# Substitutions in a minibinder against a bacterial DUF3833 protein

The target is a bacterial DUF3833 domain-containing protein.

Target sequence: MQAIVPSWTFFPISNETKGWGIVQDRAGRLTRQFVVTIDGAIDPTGQLTLSEQFHWHDGEQSTRTWVIRSPSQNLYEGKAGDVVGTAFGQAAGNALSWKYVLLLEVEGRKWKVDLDDWMFLQPDEVLINRTKLSKFGFHLGDVTIVFNKQRKE

Starting minibinder: GLIRLINQLLRIARDLRRKAIRRGDDARKKDADFIIRLLRELRDDVEDDGDDDSEEYQDKFYDLLFVYNIVFAGRGNLVAKVKNGKVVLEKR

Predicted starting complex, target first:
């Protein structure tokens, strides 16, 4: 029996969700790994807040909080502390496309890099996330994350 | 000045392009072609505006230097840095 992929919704990443991620450079070599947990809440105005907590394999911890709104059907806008300006999202079918500029700290200096972030919702509340990092059109690397809801026991 | 820095990085990139052609490394040649084009465009903009001190143009140069290092520098390869008004190649 073939599973039918669902239409896009933020539900799988809007409460107690865990993700397993890898970072590869442009040659495809593994550079970092992490586990991320996401807790979401919808405020009284209808805005979605996603609190991300990263635990990197090398022991580093970091956080990011997204504030997301929907100005119209299937369109999204988001802001976060390490994002320049506004992230723009568009949903179609089981997919969400996020595009934004990230401030990436490298050797004590912050660099603006372009992120082309794709999320593909799967059956069983699994989410596959693939992000391409670029600057001036040059591919810099990729991030892949698989999310699933965190189950008690 | 900024024009001199751009010309120095162009010379480095052109040398990498020649080496890529010699080795038959098409992917590296394409990357070199691309960064050479971006550097030439920046140089043209600086020359057309006559503003060698523009913060915007300086930021673009350093962004291109950052890209150069990601694309071409690696373990055991030389990193391009600006020291004393010059682009120099150093081990990381």
């Amino acid at each position: 029996m073939q599973a039918i992929v669902p239409s896009w919704t933020f539900f799988p990443i809007s409460n107690e969700t865990k993700g397993w991620g890898i970072v590869q450079d442009r040659a495809g070599r593994l550079t970092r790994q992490f586990v991320v947990t996401i807790d979401g809440a919808i405020d009284p105005t209808g805005q979605l807040t996603l609190s991300e907590q990263f635990h990197w394999h090398d022991g580093e911890q970091s956080t990011r909080t997204w504030v997301i709104r929907s100005p119209s059907q299937n369109l999204y806008e988001g802001k976060a502390g390490d994002v320049v300006g506004t992230a723009f999202g568009q949903a179609a079918g089981n997919a969400l496309s996020w595009k934004y500029v990230l401030l990436l700290e490298v050797e004590g200096r912050k660099w603006k890099v372009d992120l082309d972030d794709w999320m593909f919702l799967q059956p069983d509340e699994v989410l596959i996330n693939r992000t391409k990092l670029s600057k001036f059109g040059f591919h810099l690397g990729d991030v892949t994350i698989v999310f699933n809801k965190q189950r008690k026991e | 000045g900024l024009i001199r820095l751009i010309n120095q990085l162009l010379r480095i990139a052109r040398d990498l392009r020649r080496k890529a052609i010699r080795r038959g490394d098409d992917a590296r040649k394409k990357d070199a072609d691309f960064i050479i084009r971006l550097l030439r465009e920046l140089r043209d903009d600086v020359e057309d505006d006559g503003d060698d001190d523009s913060e915007e143009y300086q930021d673009k140069f350093y962004d291109l230097l950052f890209v150069y290092n990601i694309v071409f520098a690696g373990r055991g390869n030389l990193v391009a840095k600006v020291k004393n008004g010059k682009v120099v190649l150093e081990k990381r």

All structures and binding effects described here are computed predictions, not measurements.

## Trial 1: D63F and L64I

What happens to binding when the binder carries D63F and L64I? It is predicted to deteriorate sharply. In the parent sequence, both helix 3 residues touch the target's Phe136, and Asp63 forms a salt bridge with its Lys135. Phenylalanine cannot supply that charge, but the variant has no reliable placement to show which substitution matters.

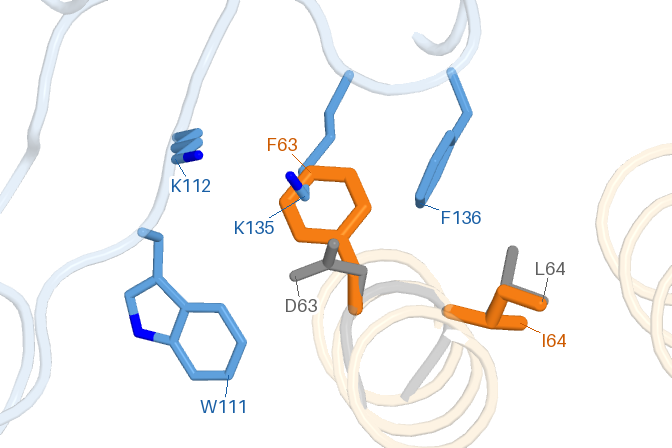
D63F and L64I, overlaid on the parent's pose near target Lys135 and Phe136, with old side chains gray, new ones orange and target residues blue. Only one of the repeated predictions is pictured each time, with dashes for its possible hydrogen bonds; the text follows the consensus of the predictions, so the two can differ.

## Trial 2: D31Y and D63I

What do D31Y and D63I do to the complex? They weaken it greatly in the prediction, leaving its geometry uncertain. The binder's Asp31, in helix 2, normally pairs with the target's Arg26. Losing this salt bridge and Asp63's together may be the cost.

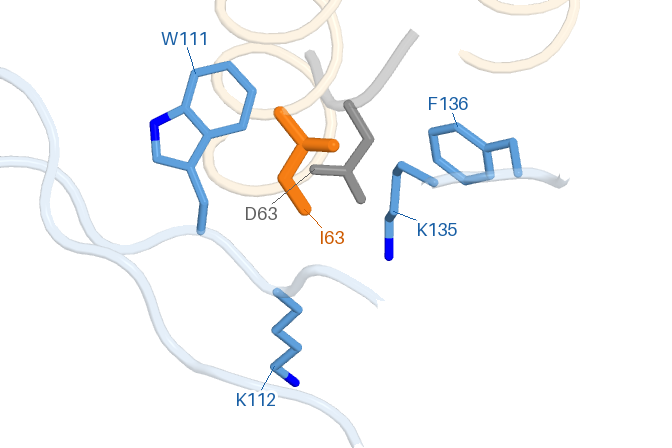
D63I near target Trp111, Lys135 and Phe136.

## Trial 3: F34Y and V67L

Are F34Y and V67L likely to harm binding? No, they are predicted to be about neutral. In helix 2, Tyr34 keeps the contact with target Phe138 and adds a hydrogen bond to the Phe136 backbone. In helix 3, Leu67 retains Phe138 but loses valine's contacts with Lys135 and Phe136. Gains and losses may cancel, and the parent sequence stays.

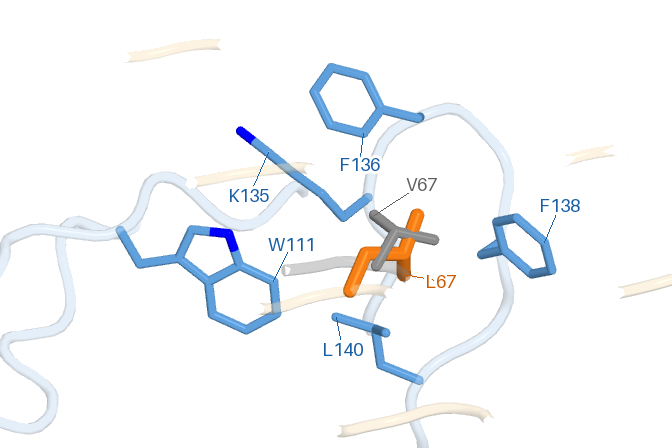
V67L near target Lys135, Phe136 and Phe138.

## Trial 4: L38P and F66V

Would you agree that L38P with F66V makes a better binder? The prediction is a far worse one, with no dependable binding mode. In the parent, Leu38 rests against target Phe136, and Phe66 against Trp111 and Lys135. Proline may disrupt helix 2, while valine offers much less surface than an aromatic ring.

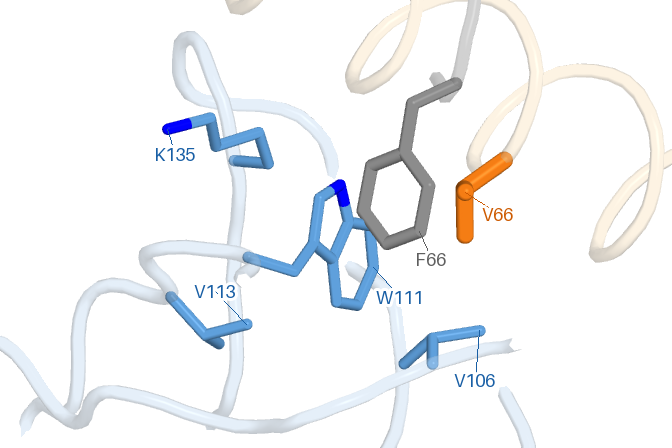
F66V near target Trp111 and Lys135.

## Trial 5: F34M, D63P and R92H

Will F34M, D63P and R92H let the binder engage more strongly? No, about as strongly in the model, so none is kept. Met34 still touches target Phe138. Pro63 gives up the Lys135 salt bridge but lies against Trp111 and Phe136, and the terminal His92 loses arginine's pairing with Glu107. Neither bridge appears indispensable here.

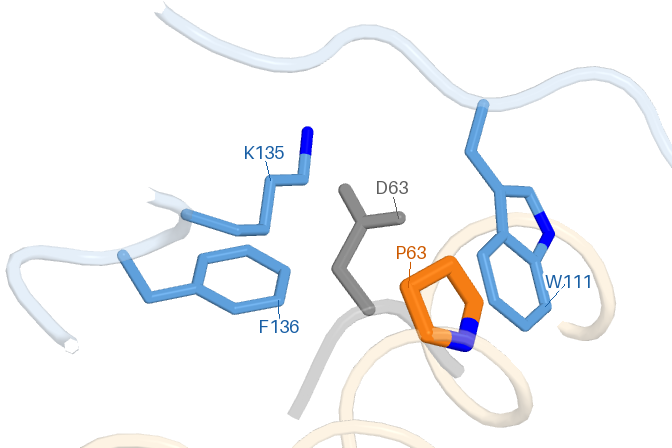
D63P near target Trp111, Lys135 and Phe136.

## Trial 6: L38M, F66Y and V71W

How does binding respond to L38M, F66Y and V71W? Predicted binding falls steeply, and the variant cannot be placed with confidence. The parent's Val71, in helix 3, sits against target Arg26 and Phe138, where tryptophan may be too bulky. The altered side chains facing Phe136 and Trp111 could also contribute.

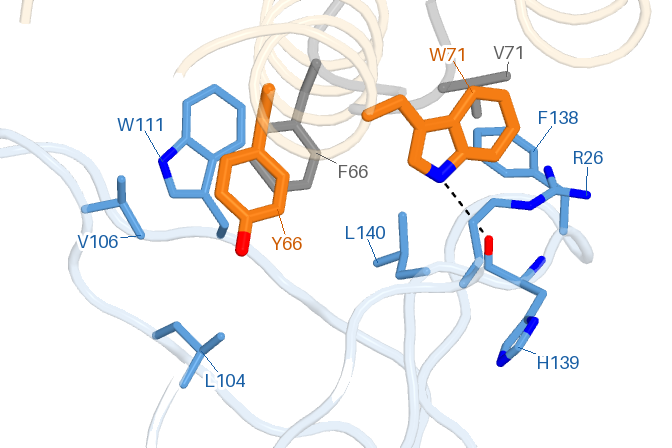
V71W and F66Y near target Arg26, Trp111, Phe138 and Leu140.

## Trial 7: F34L, L38P and R92Q

What do F34L, L38P and R92Q do to the strength of the complex? They are predicted to weaken it severely, leaving no trustworthy pose. The original residues meet target Phe138, Phe136 and Glu107, respectively. Since positions 34 and 92 tolerated change in trial 5, the proline in helix 2 is the likeliest suspect.

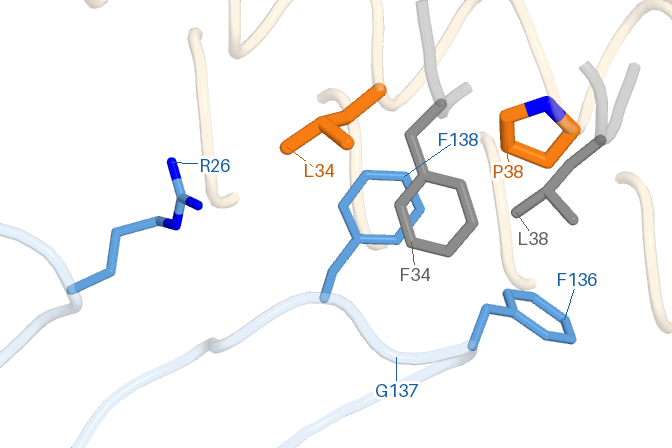
F34L and L38P near target Phe136 and Phe138.

## Trial 8: D31Y and Y62W

Is combining D31Y with Y62W likely to be harmful? Yes, predicted binding is worse. Tyr31 cannot form a salt bridge with target Arg26, and tryptophan enlarges the helix 3 side chain that lay against Arg109. The pose is too uncertain to separate these effects.

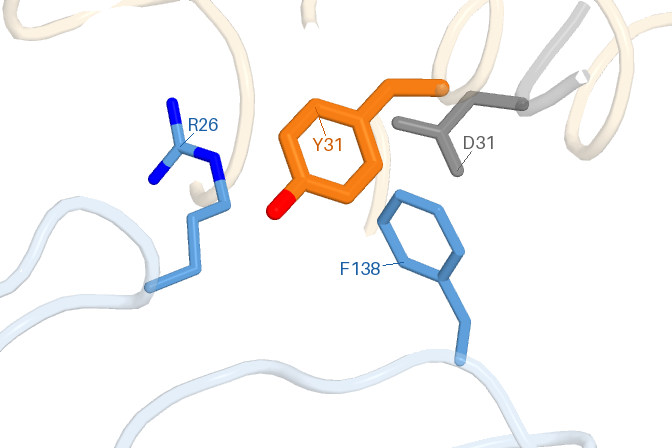
D31Y near target Arg26 and Phe138.

## Trial 9: V67P and R92K

Does the V67P, R92K variant beat the parent sequence? No, it is expected to bind worse, and its placement is unresolved. Lysine preserves the charge that faced target Glu107. Proline seems more disruptive, since it may bend helix 3 where Val67 meets Lys135, Phe136 and Phe138.

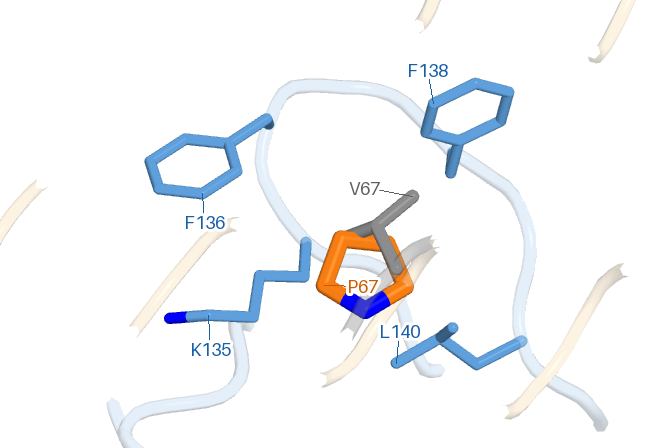
V67P near target Lys135, Phe136 and Phe138.

## Trial 10: D63T and F66L

Will D63T and F66L tighten the binder's grip? No, the modelled grip is far weaker, without a convincing pose. Threonine removes the charge beside target Lys135, and leucine removes the ring against Trp111. Trial 5 tolerated losing that charge, so the ring may matter more.

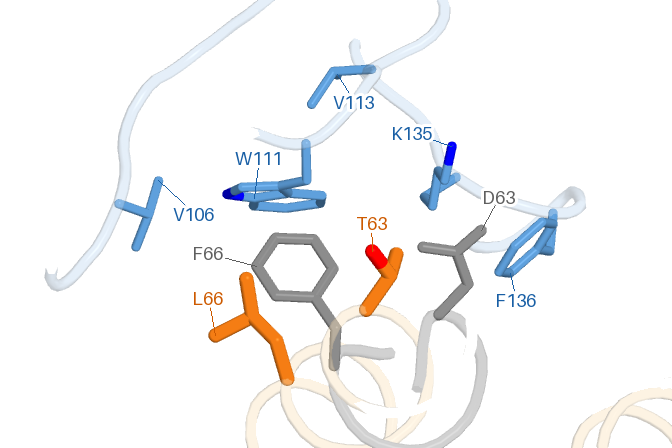
D63T and F66L near target Trp111, Lys135 and Phe136.

## Trial 11: I70A and V71A

What happens when the binder carries I70A and V71A? Predicted binding improves. Ile70 lay against target Leu140, which Ala70 only grazes, and Ala71 keeps Phe138 but loses Arg26. Meanwhile, the binder's Phe34 reaches Phe136 and its Phe66 reaches Leu140. Smaller side chains may let helix 3 settle more comfortably. This variant becomes the parent sequence.

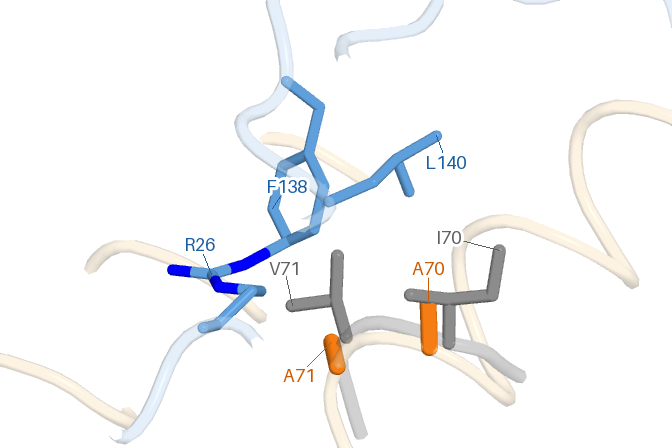
I70A and V71A near target Arg26, Phe138 and Leu140.

## Trial 12: V67Y and R75I

How do V67Y and R75I affect the complex? They are predicted to weaken it. Ile75, in a loop, removes a positive charge near target Arg29, which ought to help. But Tyr67 trades Lys135 for Leu140, while the binder's Phe66 loses Leu140 and its Tyr62 loses Trp111. The larger ring may displace its neighbors.

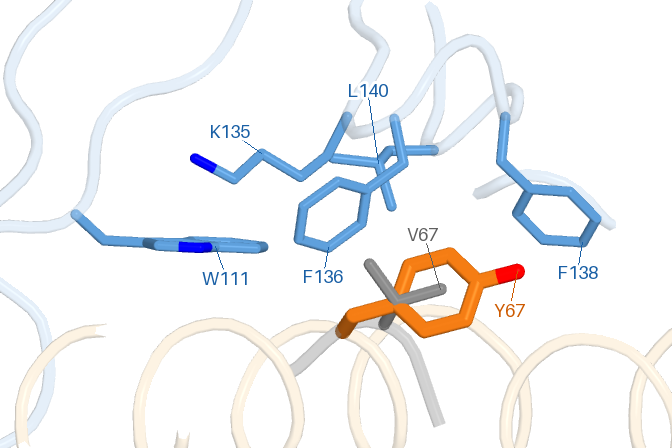
V67Y near target Lys135, Phe136, Phe138 and Leu140.

## Trial 13: F34H, L65I and A71V

Are F34H, L65I and A71V likely to hurt binding? No, a large gain is predicted. His34 keeps target Phe138, adds Gly137 and hydrogen-bonds to the Phe136 backbone, which phenylalanine's ring cannot do. Val71 regains Arg26, while position 65 makes no lasting target contact either way. Tyr34 made a similar bond without a net gain, so the bond alone may not explain the result. All three enter the parent sequence.

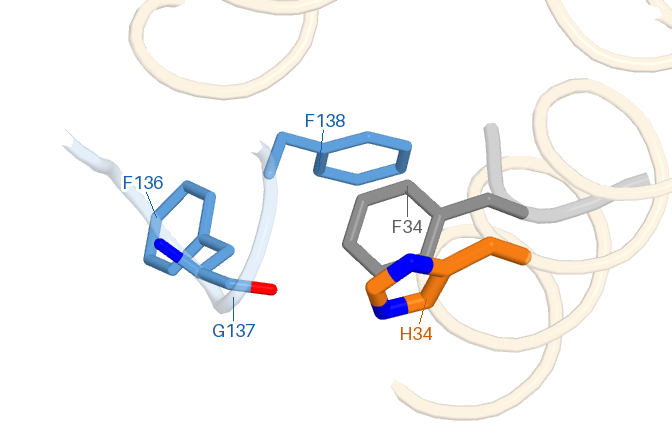
F34H near target Phe136, Gly137 and Phe138.

## Trial 14: I35L, D63W and F66W

Would you agree that I35L, D63W and F66W improve on the parent? The model has the variant binding far worse. Leu35, like isoleucine, only brushes target Phe138. Trp63 loses the Lys135 salt bridge and leans on Val106, Trp111 and Phe136. Trp66 leaves Trp111, Val113 and Lys135 for Leu140. Two tryptophans a helical turn apart may crowd this patch.

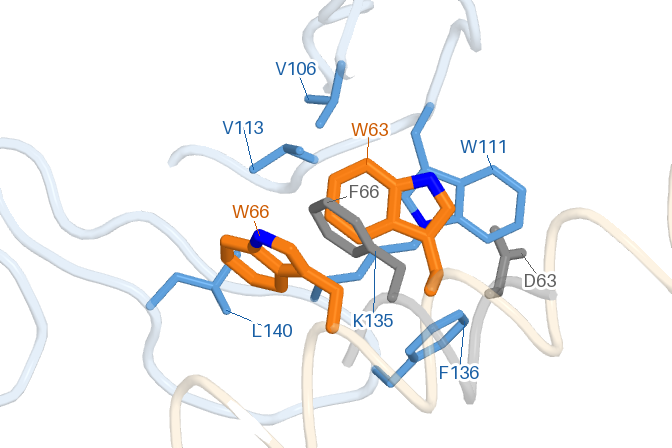
D63W and F66W near target Trp111, Lys135, Phe136 and Leu140.

## Trial 15: D31F and R75K

Will D31F and R75K strengthen engagement? No, it is predicted to be far weaker. Phe31 still touches target Arg26 and Phe138, but the salt bridge is gone. Lys75 loses only a faint contact with Arg29, and the binder's Phe66 slips off Lys135. The missing charge at position 31 is the likelier cause.

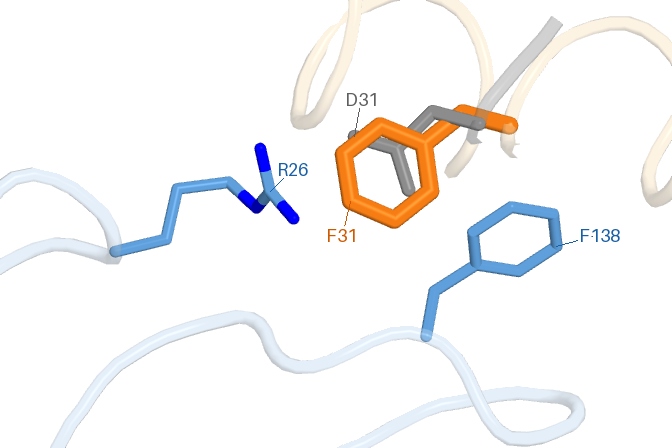
D31F near target Arg26 and Phe138.

## Trial 16: L38I, D63W and F66Y

What happens to binding with L38I, D63W and F66Y? It deteriorates in the prediction. Ile38 preserves the contact with target Phe136. Trp63 spreads across Trp111, Val113, Lys135 and Phe136 without a salt bridge, while Tyr66 retains only Trp111. The added bulk seems a poor exchange for the fit of aspartate and phenylalanine.

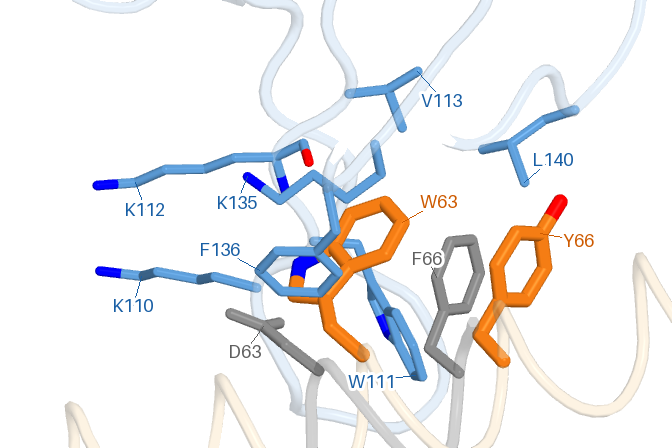
D63W and F66Y near target Trp111, Val113, Lys135 and Phe136.

## Trial 17: L64Y, V67P and R75A

What do L64Y, V67P and R75A do to the complex? They greatly weaken the predicted interaction, and no clear pose emerges. Arg75 only skimmed target Arg29, whereas Leu64 and Val67 both met Phe136. A larger ring there and a proline within helix 3 could each spoil the fit.

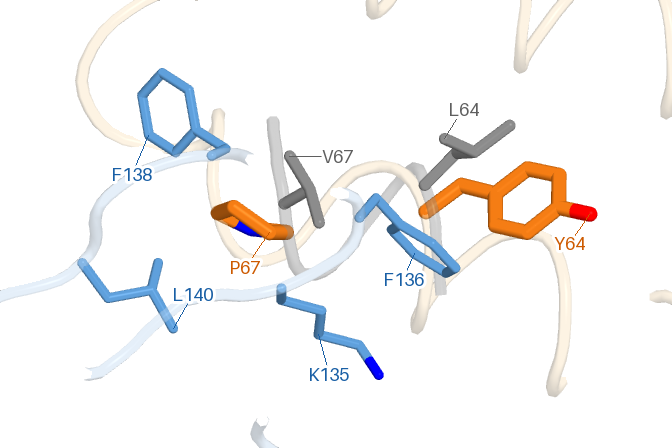
V67P and L64Y near target Lys135, Phe136 and Phe138.

## Trial 18: I35Y and Y62Q

Are I35Y and Y62Q likely to be harmful? No, they are predicted to be beneficial. Tyr35, in helix 2, rests against target Phe138, which isoleucine only brushed. The flexible, polar Gln62 keeps tyrosine's contact with Trp111 and also reaches Arg109. Either could account for the gain, and both are kept.

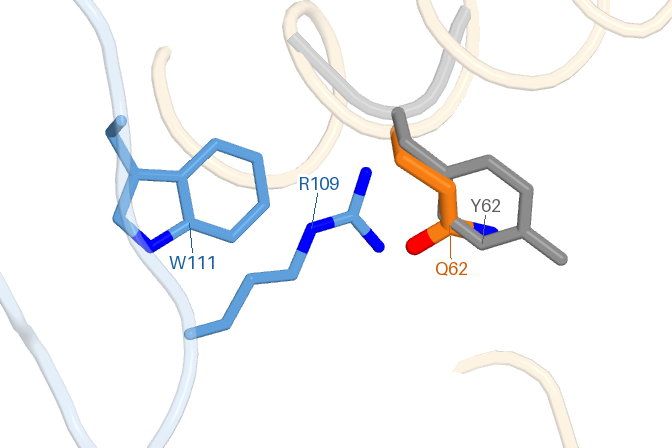
Y62Q near target Arg109 and Trp111.

## What this target wants from a binder

The best design comes from trial 18 and carries F34H, I35Y, Y62Q, L65I and I70A. It is predicted to bind far better than the starting design, with a confidently modelled interface.

Final sequence: GLIRLINQLLRIARDLRRKAIRRGDDARKKDADHYIRLLRELRDDVEDDGDDDSEEYQDKFQDLIFVYNAVFAGRGNLVAKVKNGKVVLEKR

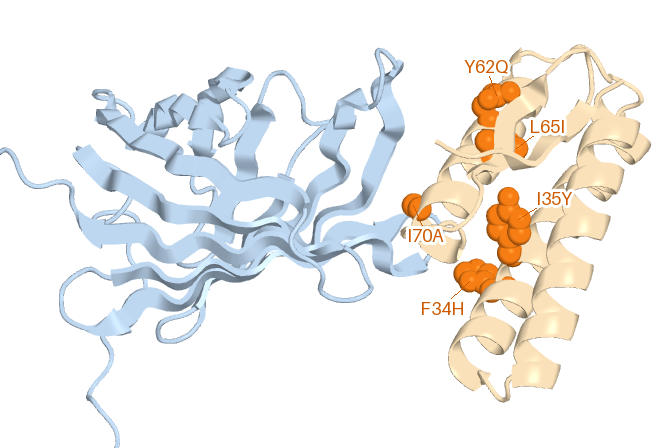
The final complex, with the target pale blue, the binder pale orange and side chains that differ from the start as orange spheres.

The predictions favor two helices covering the target's Phe136 and Phe138 loop and strand, together with nearby Trp111. The binder's Leu38, Leu64, Val67 and Val71 supply medium-sized hydrophobic side chains, Tyr35 adds a ring against Phe138, and Phe66 meets Trp111 and Lys135. Position 34 suits a ring that can hydrogen-bond to the Phe136 backbone, and position 70 does well with a small alanine.

Around this core, the predictions favor acids facing the target's basic residues: Asp31 with Arg26, Asp59 with Arg109 and Asp63 with Lys135, though the last can be replaced in some settings. Gln62 offers a polar side chain beside Arg109.

The predictions disfavor aromatics at binder positions 31, 63, 67 and 71, prolines at 38 and 67, and replacing Phe66. Because substitutions always came in groups, each preference remains an inference.